# Reshaping a minibinder against an archaeal thioredoxin family protein

The starting design is an 86-residue minibinder that lays several strands and loops against its target, a thioredoxin family protein from a Candidatus Woesearchaeota archaeon. Nothing here has been measured: all structures and binding outcomes are computed predictions.

Target sequence: MRWEIIIGLMLMAGCTTTAGTVDSEKKSPAREDSFGLPIKNPTVDKLEILHFHATNQCYSCITVGKYAEETVNTYFADEVKSGRIVFAHVNGELPENSELVRRYGATGSSIWLGIYKGEDFEAEQNINVWYKIGDKKDYMDYFKGVIEGKLYG

Starting binder sequence: QSPFDNLEWIVTDVDGRTYRLNLVRISGARFLTLQPVDDPDAVYPAEMVDDPDAYRRIVDALDRGDVDVRVDGDDPRIDVDGITLQ

Backbone model:
């Protein structure tokens, strides 16, 4: 059964026909106010939190995903209900997940944040959770802070 | 072989307790973790293995069974081919 496609289809519409003035460096287009100036500190509309994994998982591979899921469900239940946060375990070996794996650039068992700001998407791997896998409270306190920082920082 | 596969060995400490020793490969980094087989909620992370020569020696030695494991409280010590990981 293919659970994974629904996550990728929750992109919010919100395209402007004018990108505004953009620096010569390669950057995501910034939104602009009515005067053509960049909007400072745009709001994150949606956060995807994905645990990429193999079909056969090692114990620590299971644990890293379990603690991330528990963090989300414990501290962000309202955001999950509203769809602002989506959490999923993604088997990166299934052909139906190959586009999602490529979109994130995931390799190996990993925790990723997909950050949506209007039409902009940014994928960010969180490696630091691995240093905390031996202490569930420390992991969950840390990861809660990461999520809060993305949504409310 | 899947790029998501991780390496795992079953190792035994000096007191006869068995552990799953995992080498987790993620983008640009490697972690070595130790989990008691009889307590899946106990995980002992070790230093990141970021030296290719050390990585190869560790994998080769683990495949041969040349490993000593001690866990003192929550503090693991893993000796592999003369390399100490903690």
């Amino acid at each position: 059964m293919r659970w994974e496609i629904i996550i990728g289809l929750m992109l919010m519409a919100g395209c402007t026909t004018t990108a505004g003035t953009v620096d010569s460096e390669k950057k995501s287009p910034a939104r602009e106010d009515s005067f053509g100036l960049p909007i400072k500190n745009p709001t994150v509309d949606k956060l995807e939190i994905l645990h990429f994994h193999a079909t056969n998982q090692c114990y620590s591979c299971i644990t890293v995903g379990k603690y991330a899921e528990e963090t989300v469900n414990t501290y962000f239940a309202d955001e999950v209900k509203s769809g602002r946060i989506v959490f999923a375990h993604v088997n990166g070996e299934l052909p139906e997940n190959s586009e999602l794996v490529r979109r994130y650039g995931a390799t190996g068992s990993s925790i990723w944040l997909g950050i949506y700001k209007g039409e902009d998407f940014e994928a960010e791997q969180n490696i630091n959770v691995w240093y905390k896998i031996g202490d569930k409270k420390d992991y969950m306190d840390y990861f809660k802070g990461v999520i809060e920082g993305k949504l409310y920082g | 072989q899947s790029p998501f596969d991780n390496l795992e060995w079953i190792v035994t400490d000096v007191d006869g307790r068995t552990y799953r020793l995992n080498l987790v490969r993620i983008s640009g980094a490697r972690f070595l973790t130790l989990q008691p087989v009889d307590d899946p909620d106990a995980v002992y992370p070790a230093e990141m293995v970021d030296d290719p020569d050390a990585y190869r020696r560790i994998v080769d030695a683990l495949d041969r069974g040349d490993v000593d494991v001690r866990v003192d409280g929550d503090d693991p010590r893993i000796d592999v081919d003369g390399i100490t990981l903690q």

Binder F4 sits among target H53, A54, G92, E93, V101, T107 and G108. Binder R20, N22, T33, Q35 and P40 meet the target stretch from C58 to T63, while binder V24, I26, F31 and M48 cover a helical patch formed by target I127, W130 and Y131. Below, residues belong to the binder unless marked as the target's.

## Trial 1: V24D + Q35M

V24 rests on target W130; Q35 touches target Y59 and hydrogen-bonds to target S60 and T63. What does V24D + Q35M do to target engagement?

It probably weakens it, and no reliable pose emerges. A carboxylate beside tryptophan and the loss of glutamine's hydrogen bonds are both plausible costs. The starting design remains the current lead.

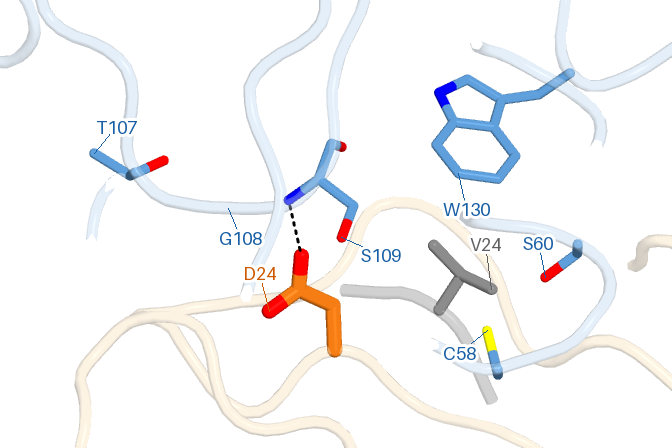
V24D near target C58, S109 and W130, with the old side chain gray, the new one orange and target residues blue. Only one of the repeated predictions is pictured each time, with dashes for its possible hydrogen bonds; the discussion ignores those that don't recur across predictions.

## Trial 2: E8W

E8, on the first strand, only grazes target C58 and Y59. Is the binder improved by E8W?

It appears not; predicted binding worsens, and the replacement is dropped. The large indole may crowd this edge, but the pose is too uncertain to tell.

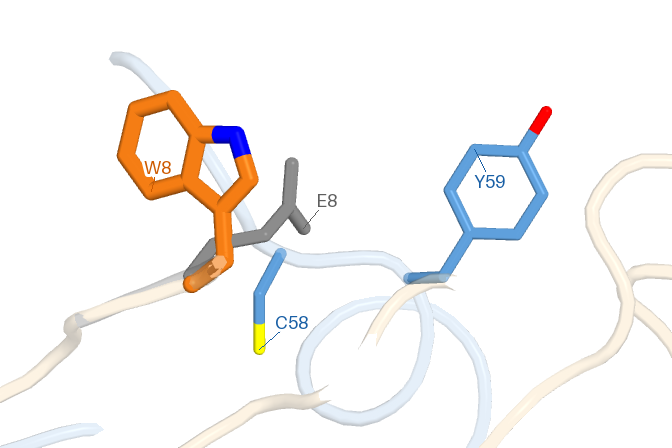
E8W, overlaid on the earlier pose, beside target C58 and Y59.

## Trial 3: R20I + V24R

On the second strand, R20 lies against target Y59 and V24 against target W130. Does R20I + V24R give a stronger binder, a weaker binder or no change?

A weaker binder is predicted, with no dependable placement, so neither replacement stays. Isoleucine may not reach the tyrosine, or arginine may be too long and charged for valine's site.

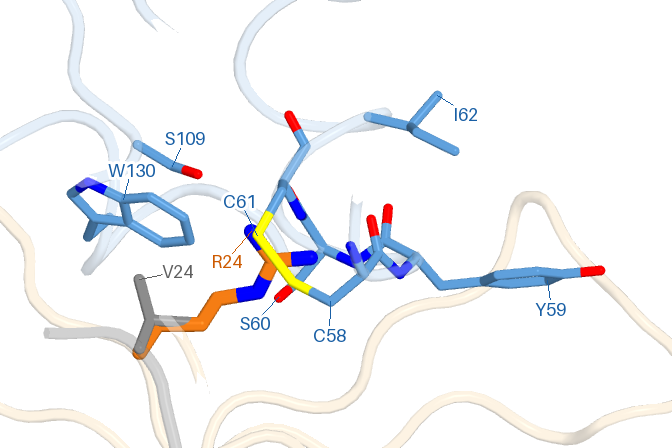
V24R, overlaid on the earlier pose, near target C58, C61, S109 and W130.

## Trial 4: F31A

F31, on the third strand, presses against target I127, W130 and Y131. In which direction does F31A shift affinity?

Upward, by prediction, making this the current lead. A31 only brushes target W130, but A46 gains a backbone-to-backbone hydrogen bond with that residue, P45 meets target Y131 and V43 meets target S60. Meanwhile I26 leaves target I127 and Q35 leaves target S60. The phenyl ring may have been propping the neighboring loop away from the target, despite making contacts of its own.

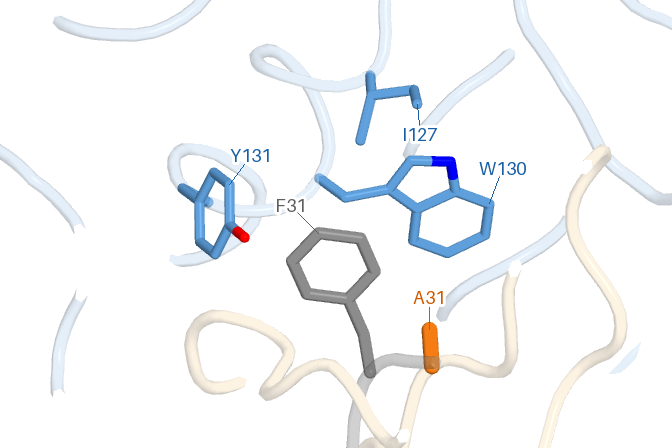
F31A facing target I127, W130 and Y131.

## Trial 5: F4W + D41E + T84F + Q86D

F4 fills a pocket that includes target F52, H53 and V101; D41, T84 and Q86 make no lasting contact. What follows for engagement from F4W + D41E + T84F + Q86D?

Probably little change, so the current lead stands. W4 touches the same residues, suggesting room for either aromatic ring. E41 skims target Y59, and F84 and D86 stay clear. S27 gains contacts, including target W112, while T33 slips off target W130.

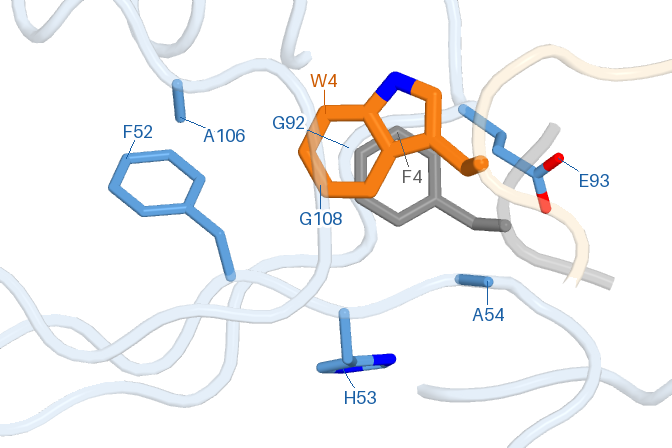
F4W among target F52, H53, A54 and E93.

## Trial 6: I26R + P40T + P45K + E47I

Loop residues I26, P40 and P45 lean on target W130, Y59 and Y131, respectively; E47 has no steady partner. Does I26R + P40T + P45K + E47I improve the binder?

It appears not; predicted binding is far worse, no pose is trustworthy, and the set is discarded. Three nonpolar contacts with aromatic rings turn polar or charged, and losing two prolines may also loosen the loops.

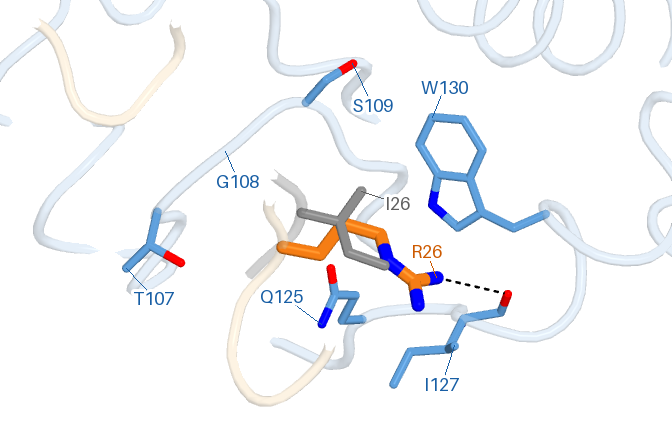
I26R near target Q125, I127 and W130.

## Trial 7: E47W

E47 sits on the fourth strand without a steady target contact. Where does E47W belong: stronger, weaker or unchanged?

Stronger, as computed, and it becomes the current lead. W47 has no steady contact either. A hydrogen bond to target S60 passes from T33 to Q35, and F4 loses target T107. These shifts do not explain the gain.

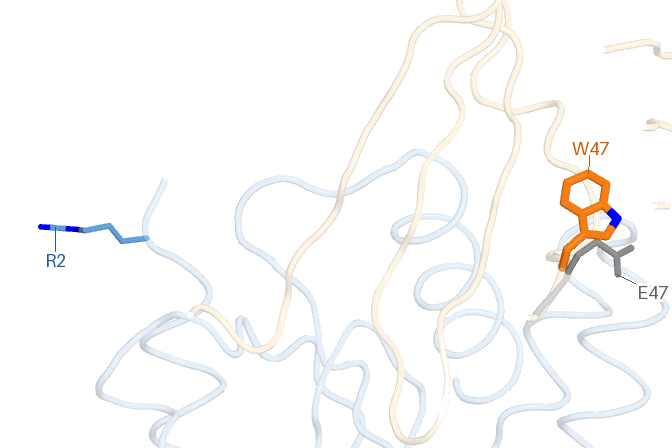
E47W with target R2.

## Trial 8: S27A

Loop residue S27 touches target W112, and its backbone hydrogen-bonds to target Q125. Which way does S27A move affinity?

Downward; predicted affinity drops, and the current lead stays. A27 only grazes target T107, Q125 and I127. Although F4 regains target T107 and V24 meets target S109, R20 loses target Y59 and R25 loses its backbone bond to target S109. In this setting, the binder seems to settle less favorably.

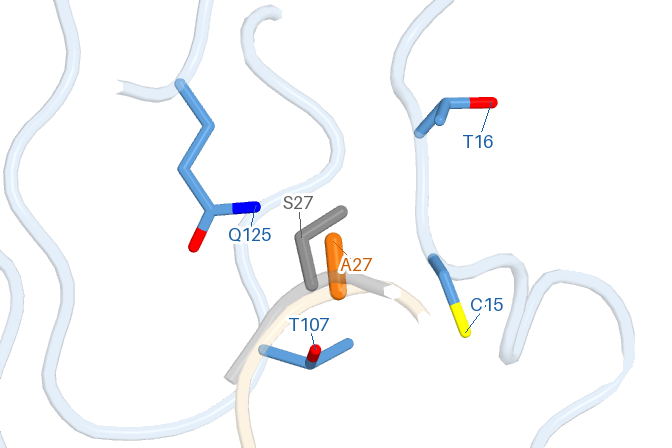
S27A near target T107 and Q125, with the old binder overlaid on the new pose.

## Trial 9: S2Y + R20A + S27E + Q35Y

S2 hydrogen-bonds to target E93 and Q35 to target S60. R20 and Q35 touch target Y59, and S27 touches target W112. How does S2Y + R20A + S27E + Q35Y affect engagement?

Modelled engagement is far weaker, without a credible pose, and nothing is kept. Three larger side chains may crowd the interface while alanine gives up arginine's reach; their effects cannot be separated.

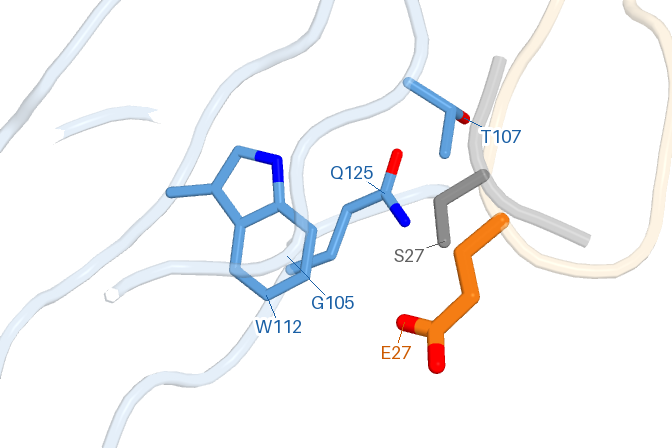
S27E near target T107, W112 and Q125.

## Trial 10: S27A + Q35S

S27 contacts target W112 and Q125, while Q35 contacts target Y59 and S60. Is the binder improved by S27A + Q35S?

It appears so; predicted binding strengthens, and both replacements enter the current lead. The A27 backbone hydrogen-bonds to target T107 and Q125, S35 still touches target Y59, and R20 bonds to the backbone of target Q57. Since S27A alone fares worse, Q35S makes the difference here, perhaps because a shorter side chain lets the strands seat better.

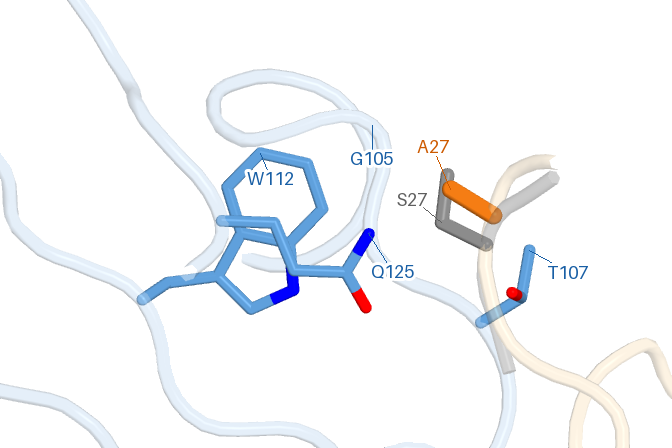
S27A beside target T107, W112 and Q125.

## Trial 11: L7P

L7, on the first strand, has no lasting target contact. Is the L7P binder stronger, weaker or unchanged?

Weaker, by prediction, so leucine stays. P7 makes no steady contact either, but P3 loses target T107 and its backbone bond to target G108, and R20 loses its bond to target Q57. Proline lacks a backbone NH and may distort the strand, displacing the preceding loop.

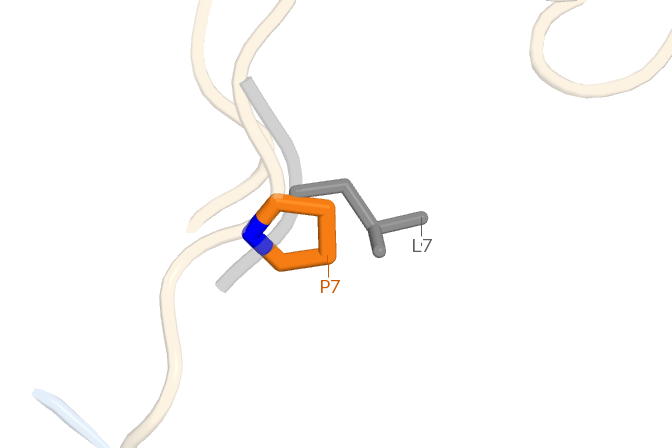
L7P, with no target residue close enough to draw.

## Trial 12: R20I + A27V + T33V + P40A

R20 and P40 touch target Y59, A27 bonds to target T107 and Q125, and T33 meets target S60 and W130. Where does R20I + A27V + T33V + P40A send affinity?

Sharply downward, as computed, leaving the pose unresolved and the current lead unchanged. Thinner coverage of target Y59, crowding at position 27 or loss of threonine's hydroxyl could each contribute.

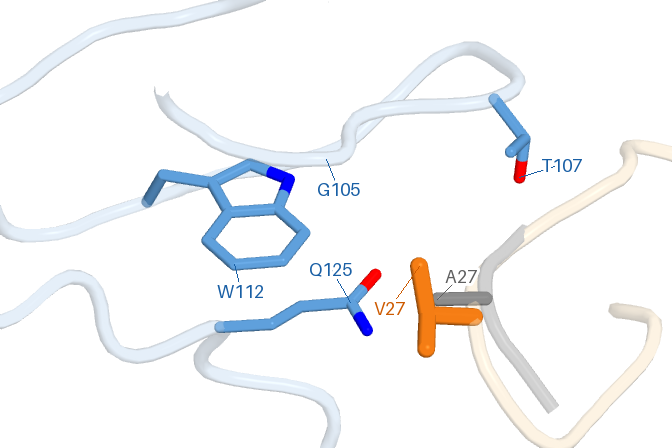
A27V near target T107, W112 and Q125.

## Trial 13: S35R

S35, on the third strand, lies against target Y59. What is the consequence of S35R for engagement?

Far weaker engagement is predicted, with no reliable pose, so serine stays. Arginine's length and charge probably fit poorly here, consistent with the earlier benefit of shortening glutamine.

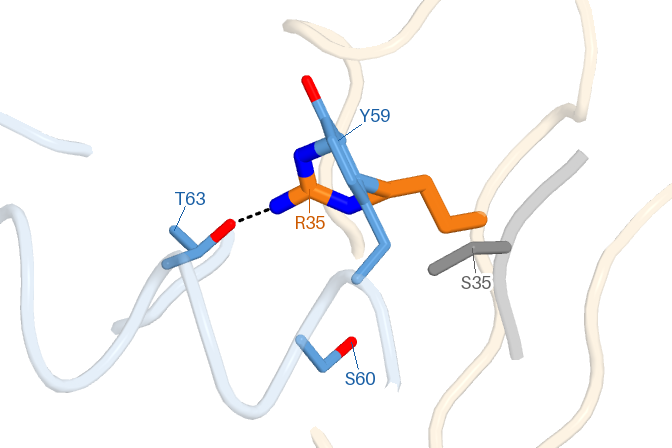
S35R beside target Y59, S60 and T63.

## Trial 14: R25H + I26V + L34K + P45L

R25 pairs backbones with target G108, I26 touches target I127, L34 brushes target S60, and P45 rests on target Y131. Does R25H + I26V + L34K + P45L help?

It appears not; modelled binding is much worse, the placement is uncertain, and the set is dropped. Lysine may unsettle the third strand, or leucine may reshape the proline's loop.

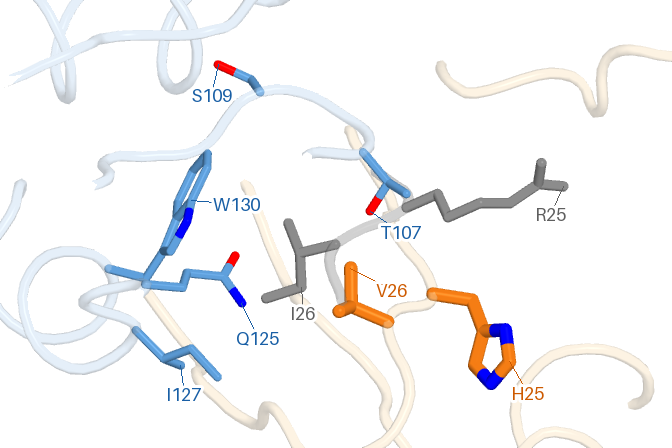
I26V and R25H, overlaid on the earlier pose, near target T107, S109 and I127.

## Trial 15: P3D + R20Y + A29G + A54T

P3 touches target T107 and pairs backbones with target G108; R20 contacts target Q57 and Y59. Binder A29 and A54 have no steady partners. Does P3D + R20Y + A29G + A54T count as stronger, weaker or unchanged?

Stronger, by prediction, and all four join the current lead. D3 preserves proline's contacts, Y20 lies against target Y59, and G29 and T54 remain unengaged. The R25 backbone bond moves from target G108 to target S109, while I26 loses target I127 and S35 loses target Y59. Aromatic packing between the tyrosines is a plausible benefit, but no replacement is tested alone.

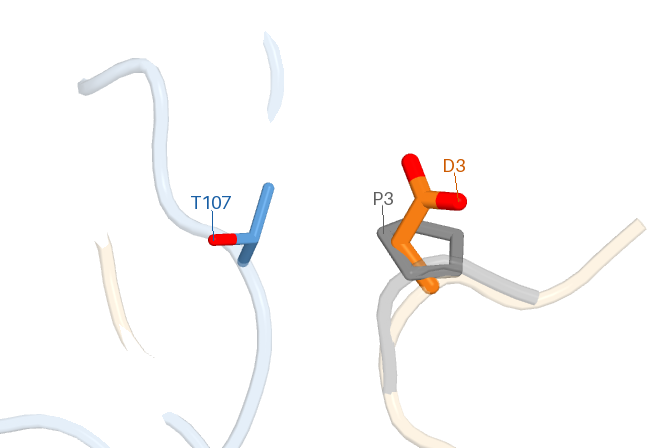
P3D beside target T107.

## Trial 16: V71I

V71, on the fifth strand, makes no steady target contact. In which direction does V71I shift affinity?

Neither; predicted affinity is about the same, and valine stays. I71 also remains off the interface, though R25 picks up target T107. An extra carbon here seems to matter little.

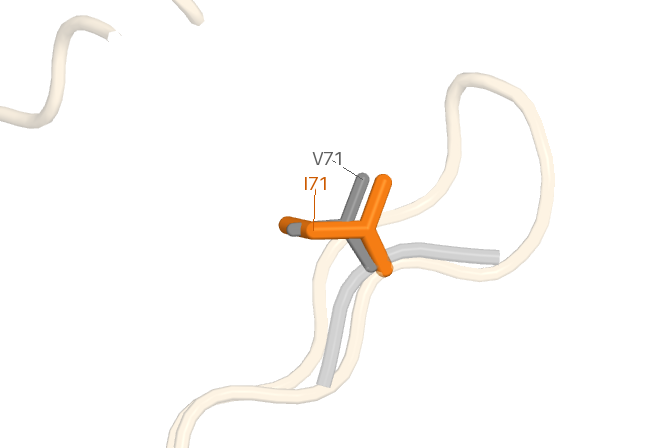
V71I, with no target residue near enough to show.

## Trial 17: N22S + P45G

N22 sits against target C58, and P45 against target Y131. What does N22S + P45G mean for engagement?

Computed engagement is much weaker, with no convincing pose, and neither replacement is kept. Both remove contact surface, and glycine may free a loop that proline holds in shape.

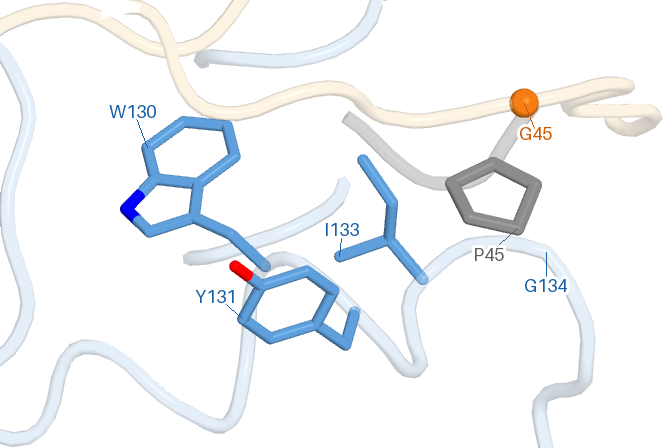
P45G near target W130, Y131 and I133.

## Trial 18: F4N + N6I + V24E + R25E

F4 occupies its pocket, N6 grazes target N56 and C58, V24 touches target C61, and R25 pairs backbones with target S109. Is the binder improved by F4N + N6I + V24E + R25E?

It appears not; predicted binding falls steeply, no clear pose remains, and the current lead holds. Asparagine probably underfills the pocket, and position 24 again carries a charge, though neither effect is isolated.

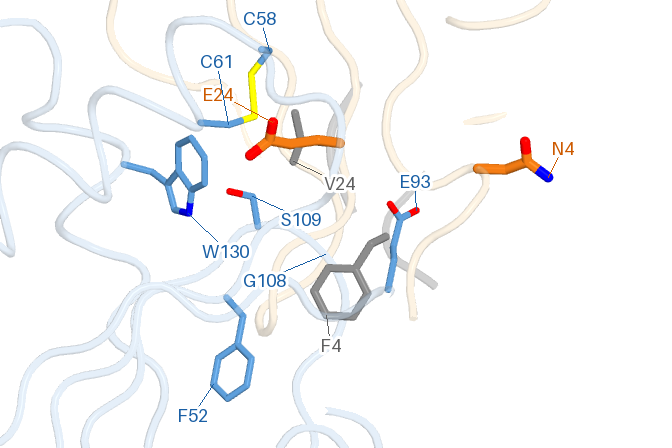
F4N and V24E, overlaid on the earlier pose, near target F52, C61, E93 and W130.

## Trial 19: M48T

M48, on the fourth strand, spans target I127, W130 and Y131. Does M48T make a stronger binder, a weaker one or no difference?

A weaker one is predicted, so methionine stays. T48 touches and hydrogen-bonds to target Y131 but misses the other two residues. V24 gains target W130 and A27 bonds to target Q125, while R25 loses its bond to target S109. These gains apparently cannot replace methionine's nonpolar reach.

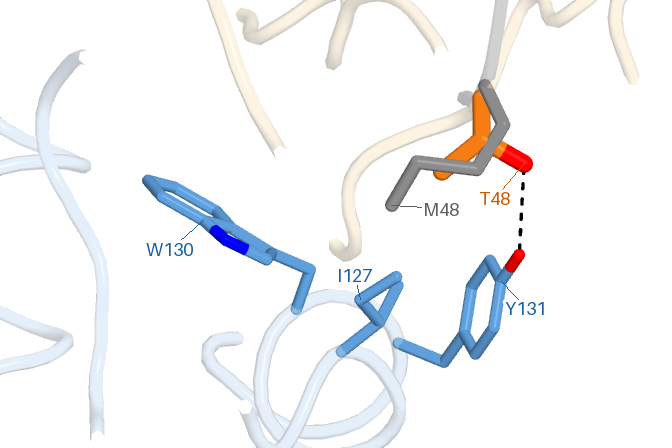
M48T facing target I127, W130 and Y131.

## What this target wants

The best design carries P3D + R20Y + S27A + A29G + F31A + Q35S + E47W + A54T. It is predicted to bind far better than the start, with a confidently modelled interface.

Final binder sequence: QSDFDNLEWIVTDVDGRTYYLNLVRIAGGRALTLSPVDDPDAVYPAWMVDDPDTYRRIVDALDRGDVDVRVDGDDPRIDVDGITLQ

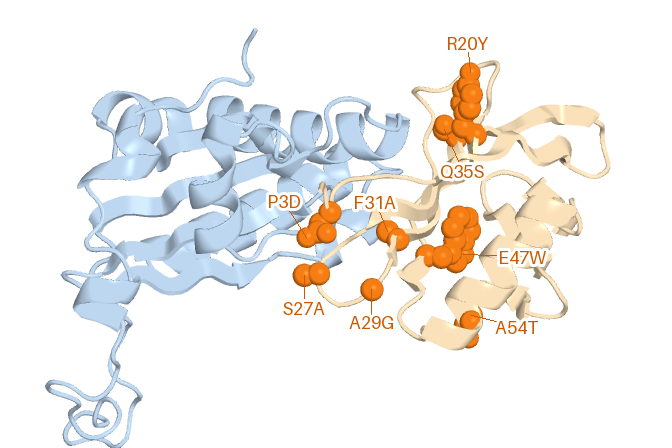
The final complex, with the target pale blue, the binder pale orange and side chains that differ from the start as orange spheres.

The predictions favor an aromatic ring at binder position 4, in the pocket around target F52, H53 and V101. They favor nonpolar cover for the helical patch at target I127, W130 and Y131, supplied by I26, P45 and a long M48, with a small residue at 31. Around target C58 to T63, they favor Y20, N22, V24, T33, P40 and V43, with a short side chain at 35, although much of this evidence comes from grouped replacements. Backbone hydrogen bonds from D3, R25 and A46 to target G108, S109 and W130, respectively, complete the fit. W47 is favored for reasons the contacts leave open.

Single replacements argue against proline at 7, tryptophan at 8, arginine at 35 and threonine at 48. Less directly, the predictions also discourage charging position 24 or replacing P45, since every combination that does so fares worse.